# Designing a minibinder for a winged helix-turn-helix protein

The target is a winged helix-turn-helix domain-containing protein from Terriglobia.

Target sequence: MSEEKRNWREDLKIFRERLGGLTEAKKALAKDQRDTTKAIQEALKEGPRTVPEISSLTKIPTQKVLWYIMAMKRYNKVAEAGQAGDYYRYQWKEASS

Starting binder: SKELFNRLFDTLLKIADKVPEKEVSSLLKHAIREFKALAENGVESPEDVVENAAEFMLRFLIVNGGSEELLEQVAKAFHEYKEEEAAQ

Modelled complex:
Amino acid sequence: MSEEKRNWREDLKIFRERLGGLTEAKKALAKDQRDTTKAIQEALKEGPRTVPEISSLTKIPTQKVLWYIMAMKRYNKVAEAGQAGDYYRYQWKEASS
Amino acid sequence: SKELFNRLFDTLLKIADKVPEKEVSSLLKHAIREFKALAENGVESPEDVVENAAEFMLRFLIVNGGSEELLEQVAKAFHEYKEEEAAQ
Repeated sequence: MSEEKRNWREDLKIFRERLGGLTEAKKALAKDQRDTTKAIQEALKEGPRTVPEISSLTKIPTQKVLWYIMAMKRYNKVAEAGQAGDYYRYQWKEASS
Repeated sequence: SKELFNRLFDTLLKIADKVPEKEVSSLLKHAIREFKALAENGVESPEDVVENAAEFMLRFLIVNGGSEELLEQVAKAFHEYKEEEAAQ
């Protein structure tokens, strides 16, 4: 019997259960998604911004901003608008092309 | 340490490369680079970035149909990072 020193399988199992267990919060989640999307869109209205700049303007944590930016990037709602050192700037894509 | 941090993120990029859907792979690599930059530029602590990147990558793979093998590789990489960090 081995000790539980190498429990990455247990960590993964717990994480999967956490993702699946929040059914009652789905309505609140949908509202939060709309509010978060709107806030990020507003932060990008005046020009391209980095994730830290968006986070500062919206008061949304950086990891949440990044989650939304990646989803928006996947659906062509935002695009990279160059780099500022180690940071990418994102711009909102107003025109569908 | 800086060496362990860099090796973890190199490993995460290699795992992202194994994703067969190229759009998902590209988005993952992009996100991993953004997390790394947050730590390197002092916006977030390296400890917070490692934990947030782990949760991000696992969630992103689950939502986008990542294989069980890839999920296990991510979980294993973070677990090994934590063990090595604790051992110095």

Every structure here, and every gain, loss or tie in binding, is a computational estimate rather than a measurement.

## 1. Phenylalanine 56 to asparagine

The starting binder is the first incumbent, the design to beat. Its Phe56, in helix 3, rests against the target's Leu66, Trp67 and Met70. Is predicted binding weaker or stronger with asparagine here?

Much weaker, and the variant is dropped. The binder no longer has a reliable modelled position on the target. A small polar amide is probably a poor substitute for an aromatic ring on such a hydrophobic patch.

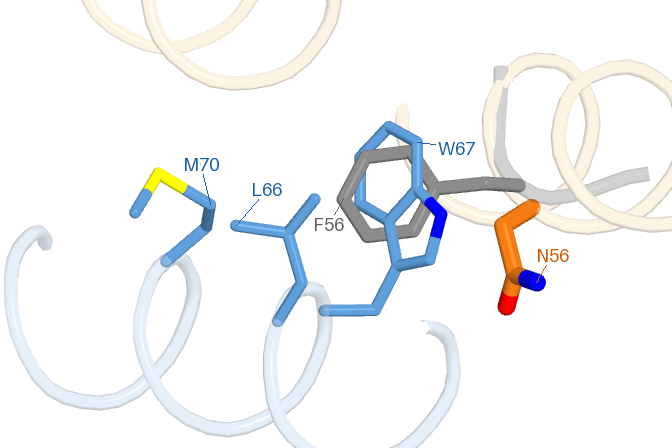
Phenylalanine 56 to asparagine, with the old side chain in gray, the new in orange, and the target's Leu66, Trp67 and Met70 in blue. Only one of the repeated predictions is pictured each time, with dashes for its possible hydrogen bonds; the discussion ignores those that don't recur across predictions.

## 2. Arginine 59 to glutamate

The binder's Arg59, also in helix 3, lies against the target's Phe15, Leu19 and Trp67. Does glutamate strengthen binding?

No, predicted binding gets weaker, so the incumbent stays. The placement of the binder is again too uncertain to read contacts from. Arginine's long chain and flat, cationic tip suit aromatic neighbors, which a shorter, negative side chain likely serves less well.

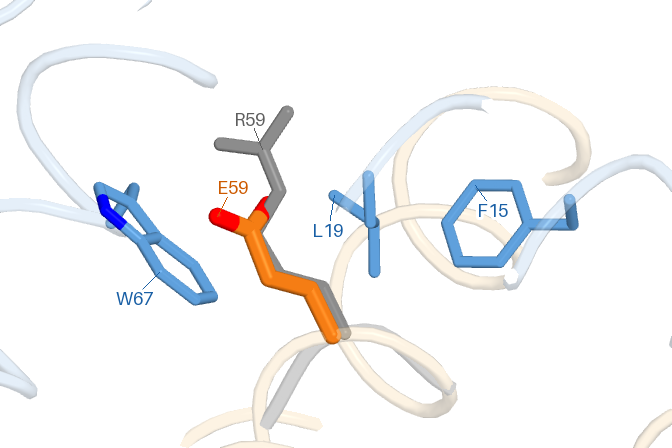
Arginine 59 to glutamate, with the target's Phe15, Leu19 and Trp67.

## 3. Histidine 30 to glutamate

In helix 2, the binder's His30 touches the target's Met70, Glu80 and Tyr88 and hydrogen-bonds to Glu80 and Tyr90. How does glutamate affect binding?

Positively, by prediction, and this variant becomes the incumbent. Glu30 keeps the hydrogen bond to Tyr90, still touches Met70 and Tyr88, and adds a salt bridge to the target's Lys73. That pairing seems to outweigh the cost of sitting near the negative Glu80. Nearby, the binder's Leu27 reaches Met70, and its Glu34 bonds to the backbone of Tyr88.

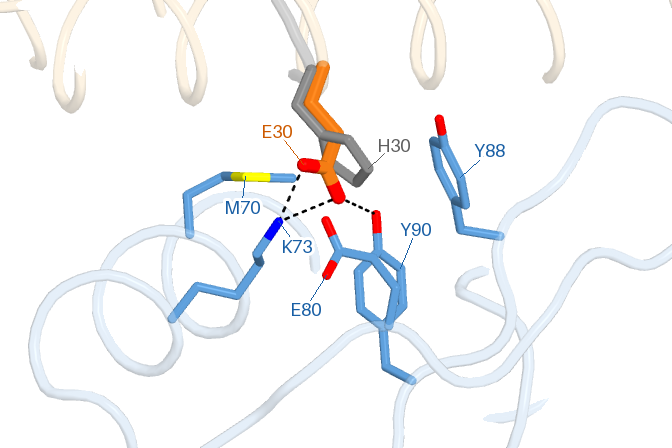
Histidine 30 to glutamate, with the target's Met70, Lys73, Glu80, Tyr88 and Tyr90.

## 4. Glutamate 44 to alanine

From the loop after helix 2, the binder's Glu44 hydrogen-bonds to the target's Thr62. After a mutation to alanine, does predicted binding go down?

Yes, sharply, and Glu44 is retained. Alanine cannot form that bond and makes no lasting contact. The binder's Val43 also leaves the target's Pro52, and its Phe56 leaves Leu66, suggesting that the bond anchors more than the loop itself.

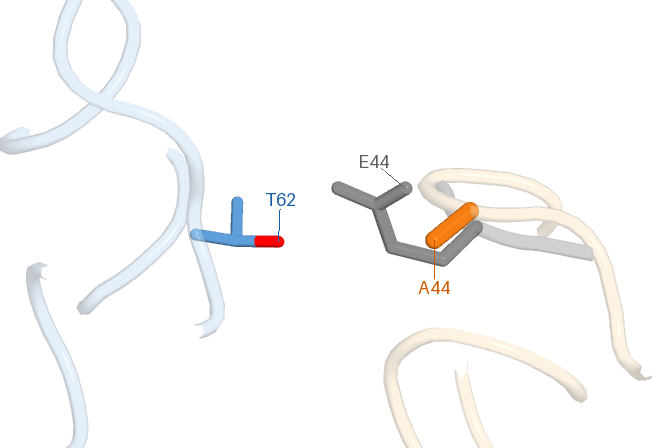
Glutamate 44 to alanine, with the target's Thr62.

## 5. Alanine 39 to glycine

The binder's Ala39, in helix 2, has no persistent contact with the target. Would glycine make binding weaker or stronger?

Neither, in the prediction, so the incumbent stands. Gly39 also stays clear of the target, although the binder's Asn41 gains a hydrogen bond to the target's Tyr87. Glycine tends to destabilize helices, but no net cost shows here.

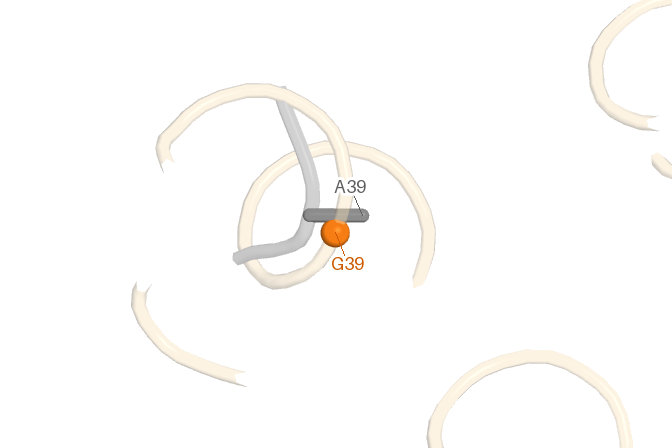
Alanine 39 to glycine, with no target residue near enough to draw.

## 6. Glutamate 34 to glutamine

The binder's Glu34, in helix 2, touches the target's Leu66 and hydrogen-bonds to Tyr90 and the backbone of Tyr88. Does glutamine improve binding?

Yes, predicted binding strengthens, giving a new incumbent. Gln34 keeps the links to Leu66 and Tyr88 and trades the Tyr90 bond for one to the backbone of the target's Asp86. Unlike a carboxylate, an amide can donate hydrogen bonds as well as accept them, which plausibly suits exposed backbone. It also removes a negative charge near Asp86.

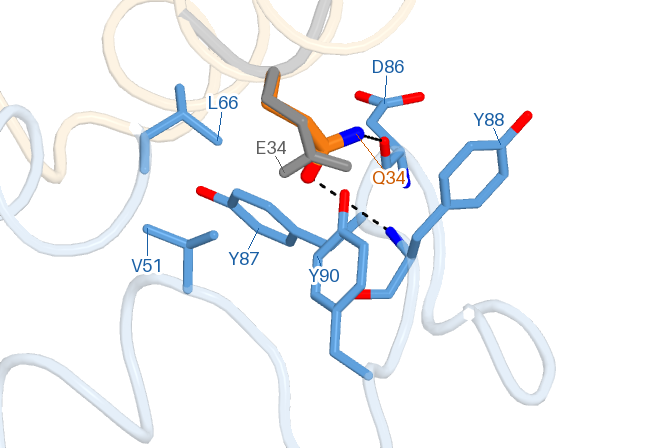
Glutamate 34 to glutamine, with target residues including Leu66, Asp86, Tyr88 and Tyr90.

## 7. Asparagine 52 to alanine

The binder's Asn52, in helix 3, leans on the target's Gln63. What does alanine do to binding?

It lowers predicted binding and is not kept. Ala52 still touches Gln63, so the local contacts explain little. Elsewhere, the binder's Glu51 gains a salt bridge to the target's Arg18, while its Gln34 loses the bond to the Tyr88 backbone. The smaller side chain may let the binder settle differently.

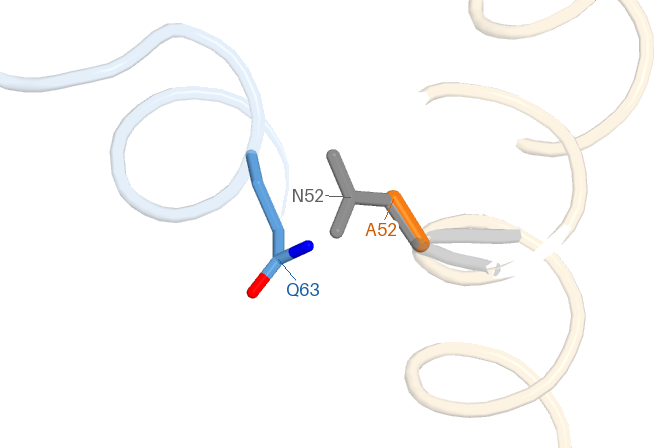
Asparagine 52 to alanine beside the target's Gln63, with the old binder overlaid on the new pose.

## 8. Glutamate 30 to methionine

The binder's Glu30 pairs with the target's Lys73 and hydrogen-bonds to Tyr90, close to Glu80. With methionine in its place, does predicted binding fall?

Yes, it falls, and Glu30 stays. Met30 fills the same site but forms neither polar link. The binder's Gln34 switches from the Tyr88 backbone to Tyr90, and its Leu38 and Val43 lose the target's Pro52. Relieving the repulsion from Glu80 apparently does not repay these losses.

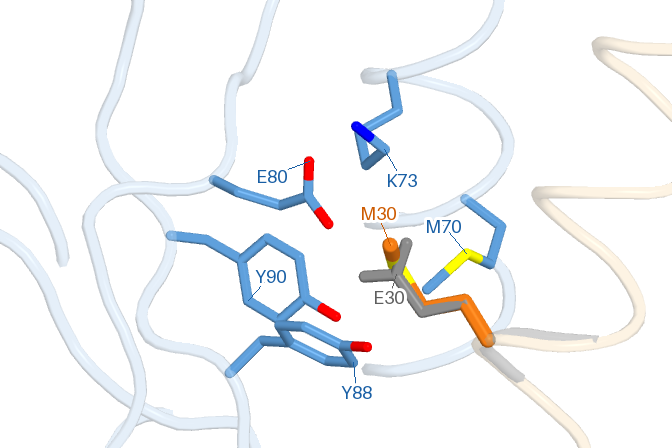
Glutamate 30 to methionine among the target's Met70, Lys73, Glu80, Tyr88 and Tyr90, with the old binder overlaid on the new pose.

## 9. Valine 43 to glutamate and histidine 79 to lysine

The binder's loop residue Val43 touches the target's Pro52, while its His79, in helix 4, has no regular partner on the target in the incumbent. Is binding weaker or stronger with both mutations?

Stronger, as computed, and both are carried forward. Glu43 still touches Pro52, and Lys79 remains out of contact. The contacts do not explain the gain, and neither mutation can be credited alone.

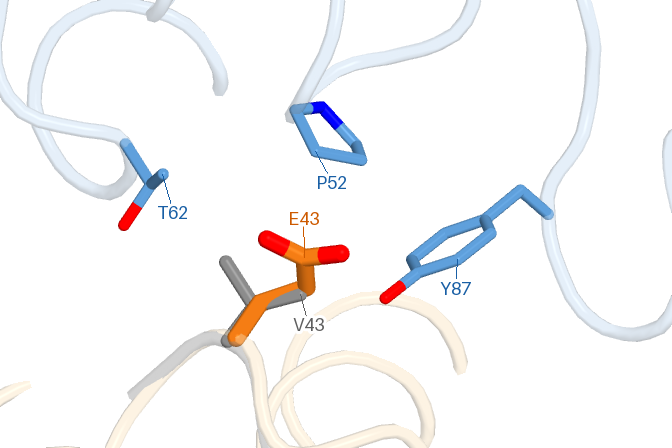
Valine 43 to glutamate, with the target's Pro52, Thr62 and Tyr87.

## 10. Leucine 38 to methionine and asparagine 41 to serine

In helix 2, the binder's Leu38 nestles among the target's Pro52, Thr62 and Tyr87, and its Asn41 also touches Tyr87. Does this pair of mutations strengthen binding?

No, predicted binding is far weaker, and both are discarded. Met38 trades Pro52 for the target's Val51, and both Ser41 and the backbone of Met38 hydrogen-bond to Tyr87. However, the binder's Gln34 gives up its bonds to the Asp86 and Tyr88 backbone for Tyr90, and its Glu43 leaves Pro52. The new bonds may come at the expense of the wider fit, though either mutation could be responsible.

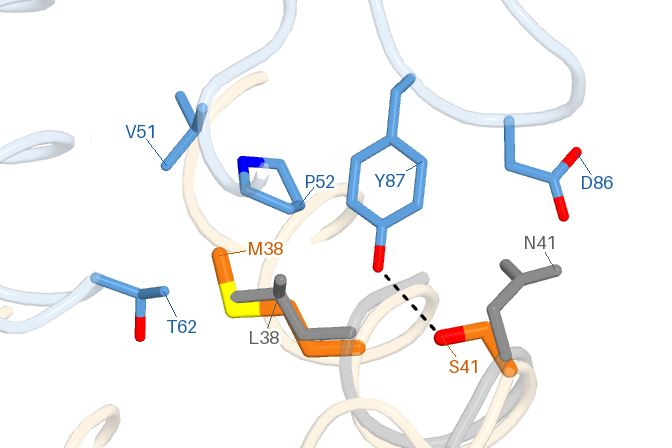
Leucine 38 to methionine and asparagine 41 to serine, with the target's Val51, Pro52, Thr62, Asp86 and Tyr87.

## 11. Glutamate 40 to aspartate and glutamate 51 to lysine

The binder's Glu40, in helix 2, sits near the like-charged Asp86 of the target. Its Glu51, in helix 3, makes no sustained contact. How do these mutations together affect binding?

Predicted binding improves, and the variant takes over as incumbent. Asp40 is still near Asp86, and Lys51 finds no partner. Elsewhere, the binder's Glu23 gains a salt bridge to the target's Arg74, and its Glu44 lies snugly against Thr62. Any benefit seems indirect and cannot be assigned to one mutation.

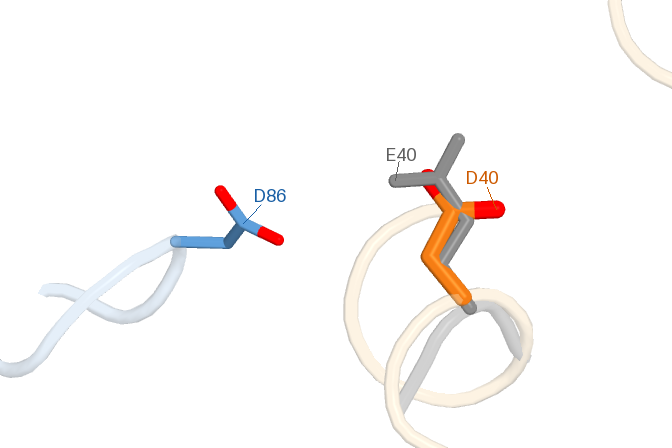
Glutamate 40 to aspartate, with the target's Asp86.

## 12. Leucine 12 to alanine and glutamate 21 to aspartate

The binder's Leu12, in helix 1, is not part of the interface, while its loop residue Glu21 forms a salt bridge with the target's Arg74. After both mutations, does predicted binding drop?

No, it stays about level, and the incumbent is unchanged. Ala12 makes no contact, and the shorter Asp21 loses the salt bridge. That bridge may matter little because the binder's Glu23 also pairs with Arg74.

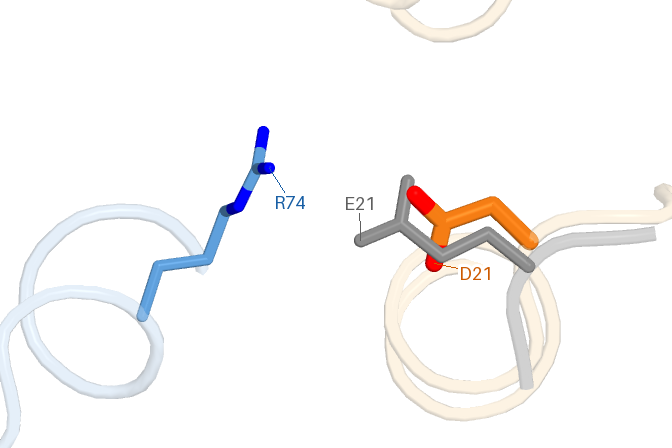
Glutamate 21 to aspartate, with the target's Arg74.

## 13. Glutamate 23 to tyrosine and phenylalanine 56 to isoleucine

The binder's Glu23, in helix 2, pairs with the target's Arg74, and its Phe56 now covers Leu66 and Trp67. Do these mutations leave binding weaker or stronger?

Much weaker, the prediction says, so neither is adopted. Tyr23 loses the salt bridge but lies along Arg74 and bonds to the backbone of the target's Lys73. Ile56 keeps only Trp67, while the binder's Leu27 and Leu38 lose the target's Met70 and Pro52, respectively. As with asparagine, removing the ring at 56 is a plausible cause, but Tyr23 may share the blame.

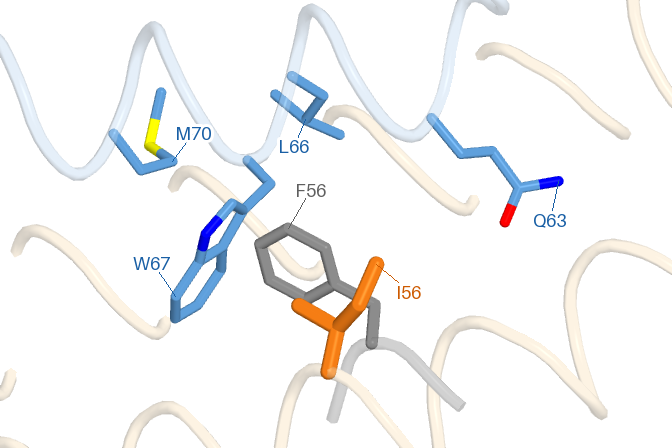
Phenylalanine 56 to isoleucine, with the target's Gln63, Leu66, Trp67 and Met70.

## 14. Aspartate 48 to alanine and alanine 54 to lysine

Neither Asp48 nor Ala54, both in the binder's helix 3, consistently touches the target. Does mutating them strengthen binding?

No, predicted binding is about the same, and the incumbent holds. The new residues also stay off the target. The binder's Glu23 loses its salt bridge to Arg74 at no evident cost, hinting that this pairing is dispensable too.

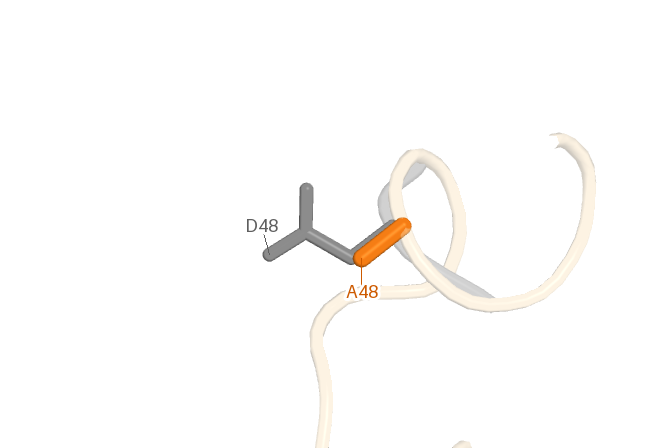
Aspartate 48 to alanine, with no target residue within drawing range.

## 15. Leucine 27 to proline

The binder's Leu27, in helix 2, fits against the target's Met70, Lys73 and Arg74. How does binding respond to proline?

Very poorly, by prediction, so Leu27 remains. Pro27 reaches only Met70, and the binder's Glu21 and Glu23 both lose Arg74. Proline lacks leucine's reach and cannot donate a backbone hydrogen bond, so it probably reduces packing and distorts the helix.

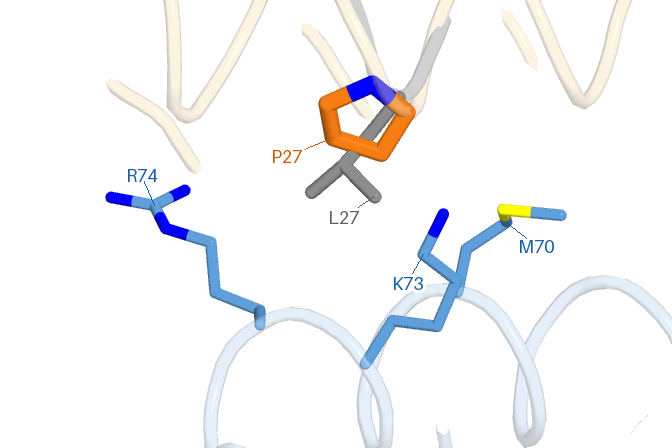
Leucine 27 to proline, with the target's Met70, Lys73 and Arg74.

## 16. Glutamate 30 to leucine and asparagine 64 to glutamine

The binder's Glu30 holds the target's Lys73 and Tyr90, and its Asn64, in helix 3, hydrogen-bonds to Arg74. With both mutated, does predicted binding go down?

Yes, steeply, and the incumbent is kept. Gln64 preserves the bond to Arg74. Leu30 touches Met70, Lys73 and Tyr88 but loses the salt bridge and the Tyr90 bond, and the binder's Gln34 lets go of the target's backbone. The methionine result makes position 30 the likelier cause, although this variant does not isolate it.

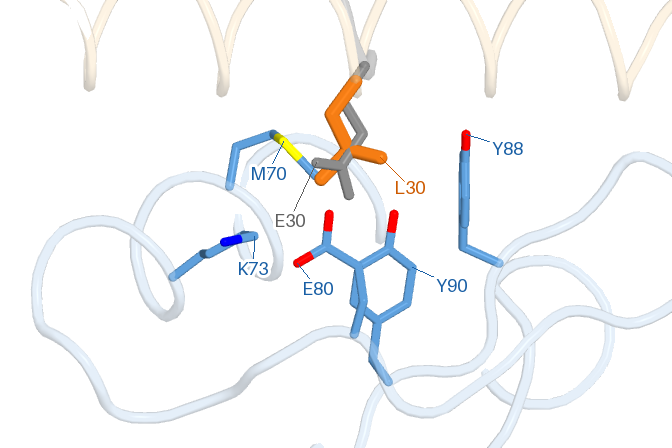
Glutamate 30 to leucine, with the target's Met70, Lys73, Glu80, Tyr88 and Tyr90.

## What this target wants from a binder

The best design is variant 11, which carries Glu30, Gln34, Asp40, Glu43, Lys51 and Lys79. It is predicted to bind far better than the starting binder, with a confidently modelled interface.

Final binder: SKELFNRLFDTLLKIADKVPEKEVSSLLKEAIRQFKALADNGEESPEDVVKNAAEFMLRFLIVNGGSEELLEQVAKAFKEYKEEEAAQ

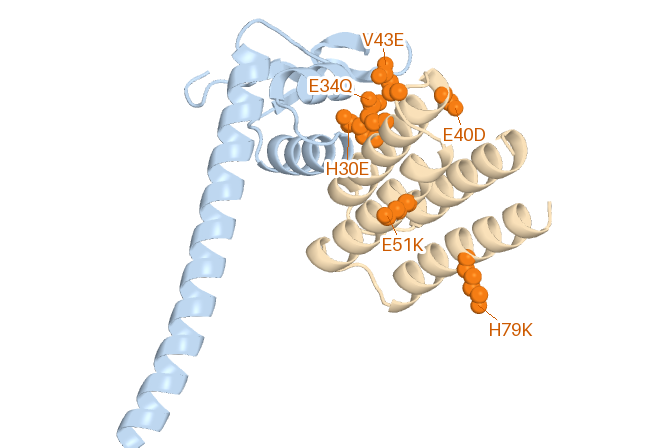
The final complex, with the target in pale blue, the binder in pale orange, and side chains that differ from the start as orange spheres.

The predictions favor a hydrophobic center built from the binder's helices 2 and 3. They favor phenylalanine at 56 over the target's Leu66 and Trp67, arginine at 59 beside Trp67, and leucine at 27 against Met70, Lys73 and Arg74. Leu38 and Asn41, tested only together, are best left in place by the target's Tyr87.

Around that center, they favor specific polar partners: glutamate at 30 for the target's Lys73 and Tyr90, glutamine at 34 for the backbone of Asp86 and Tyr88, and glutamate at 44 for Thr62. Asparagine is preferred to alanine at 52, beside Gln63. Individual salt bridges to Arg74 appear less important, and the separate contributions of positions 40, 43, 51 and 79 remain unresolved.

The predictions argue against losing the ring at 56, reversing the charge at 59, putting a hydrophobic side chain at 30, trimming 44 to alanine, or placing proline at 27. They also counsel against changes that pull Gln34 off the Tyr88 backbone, since every variant that does so is predicted to bind more weakly.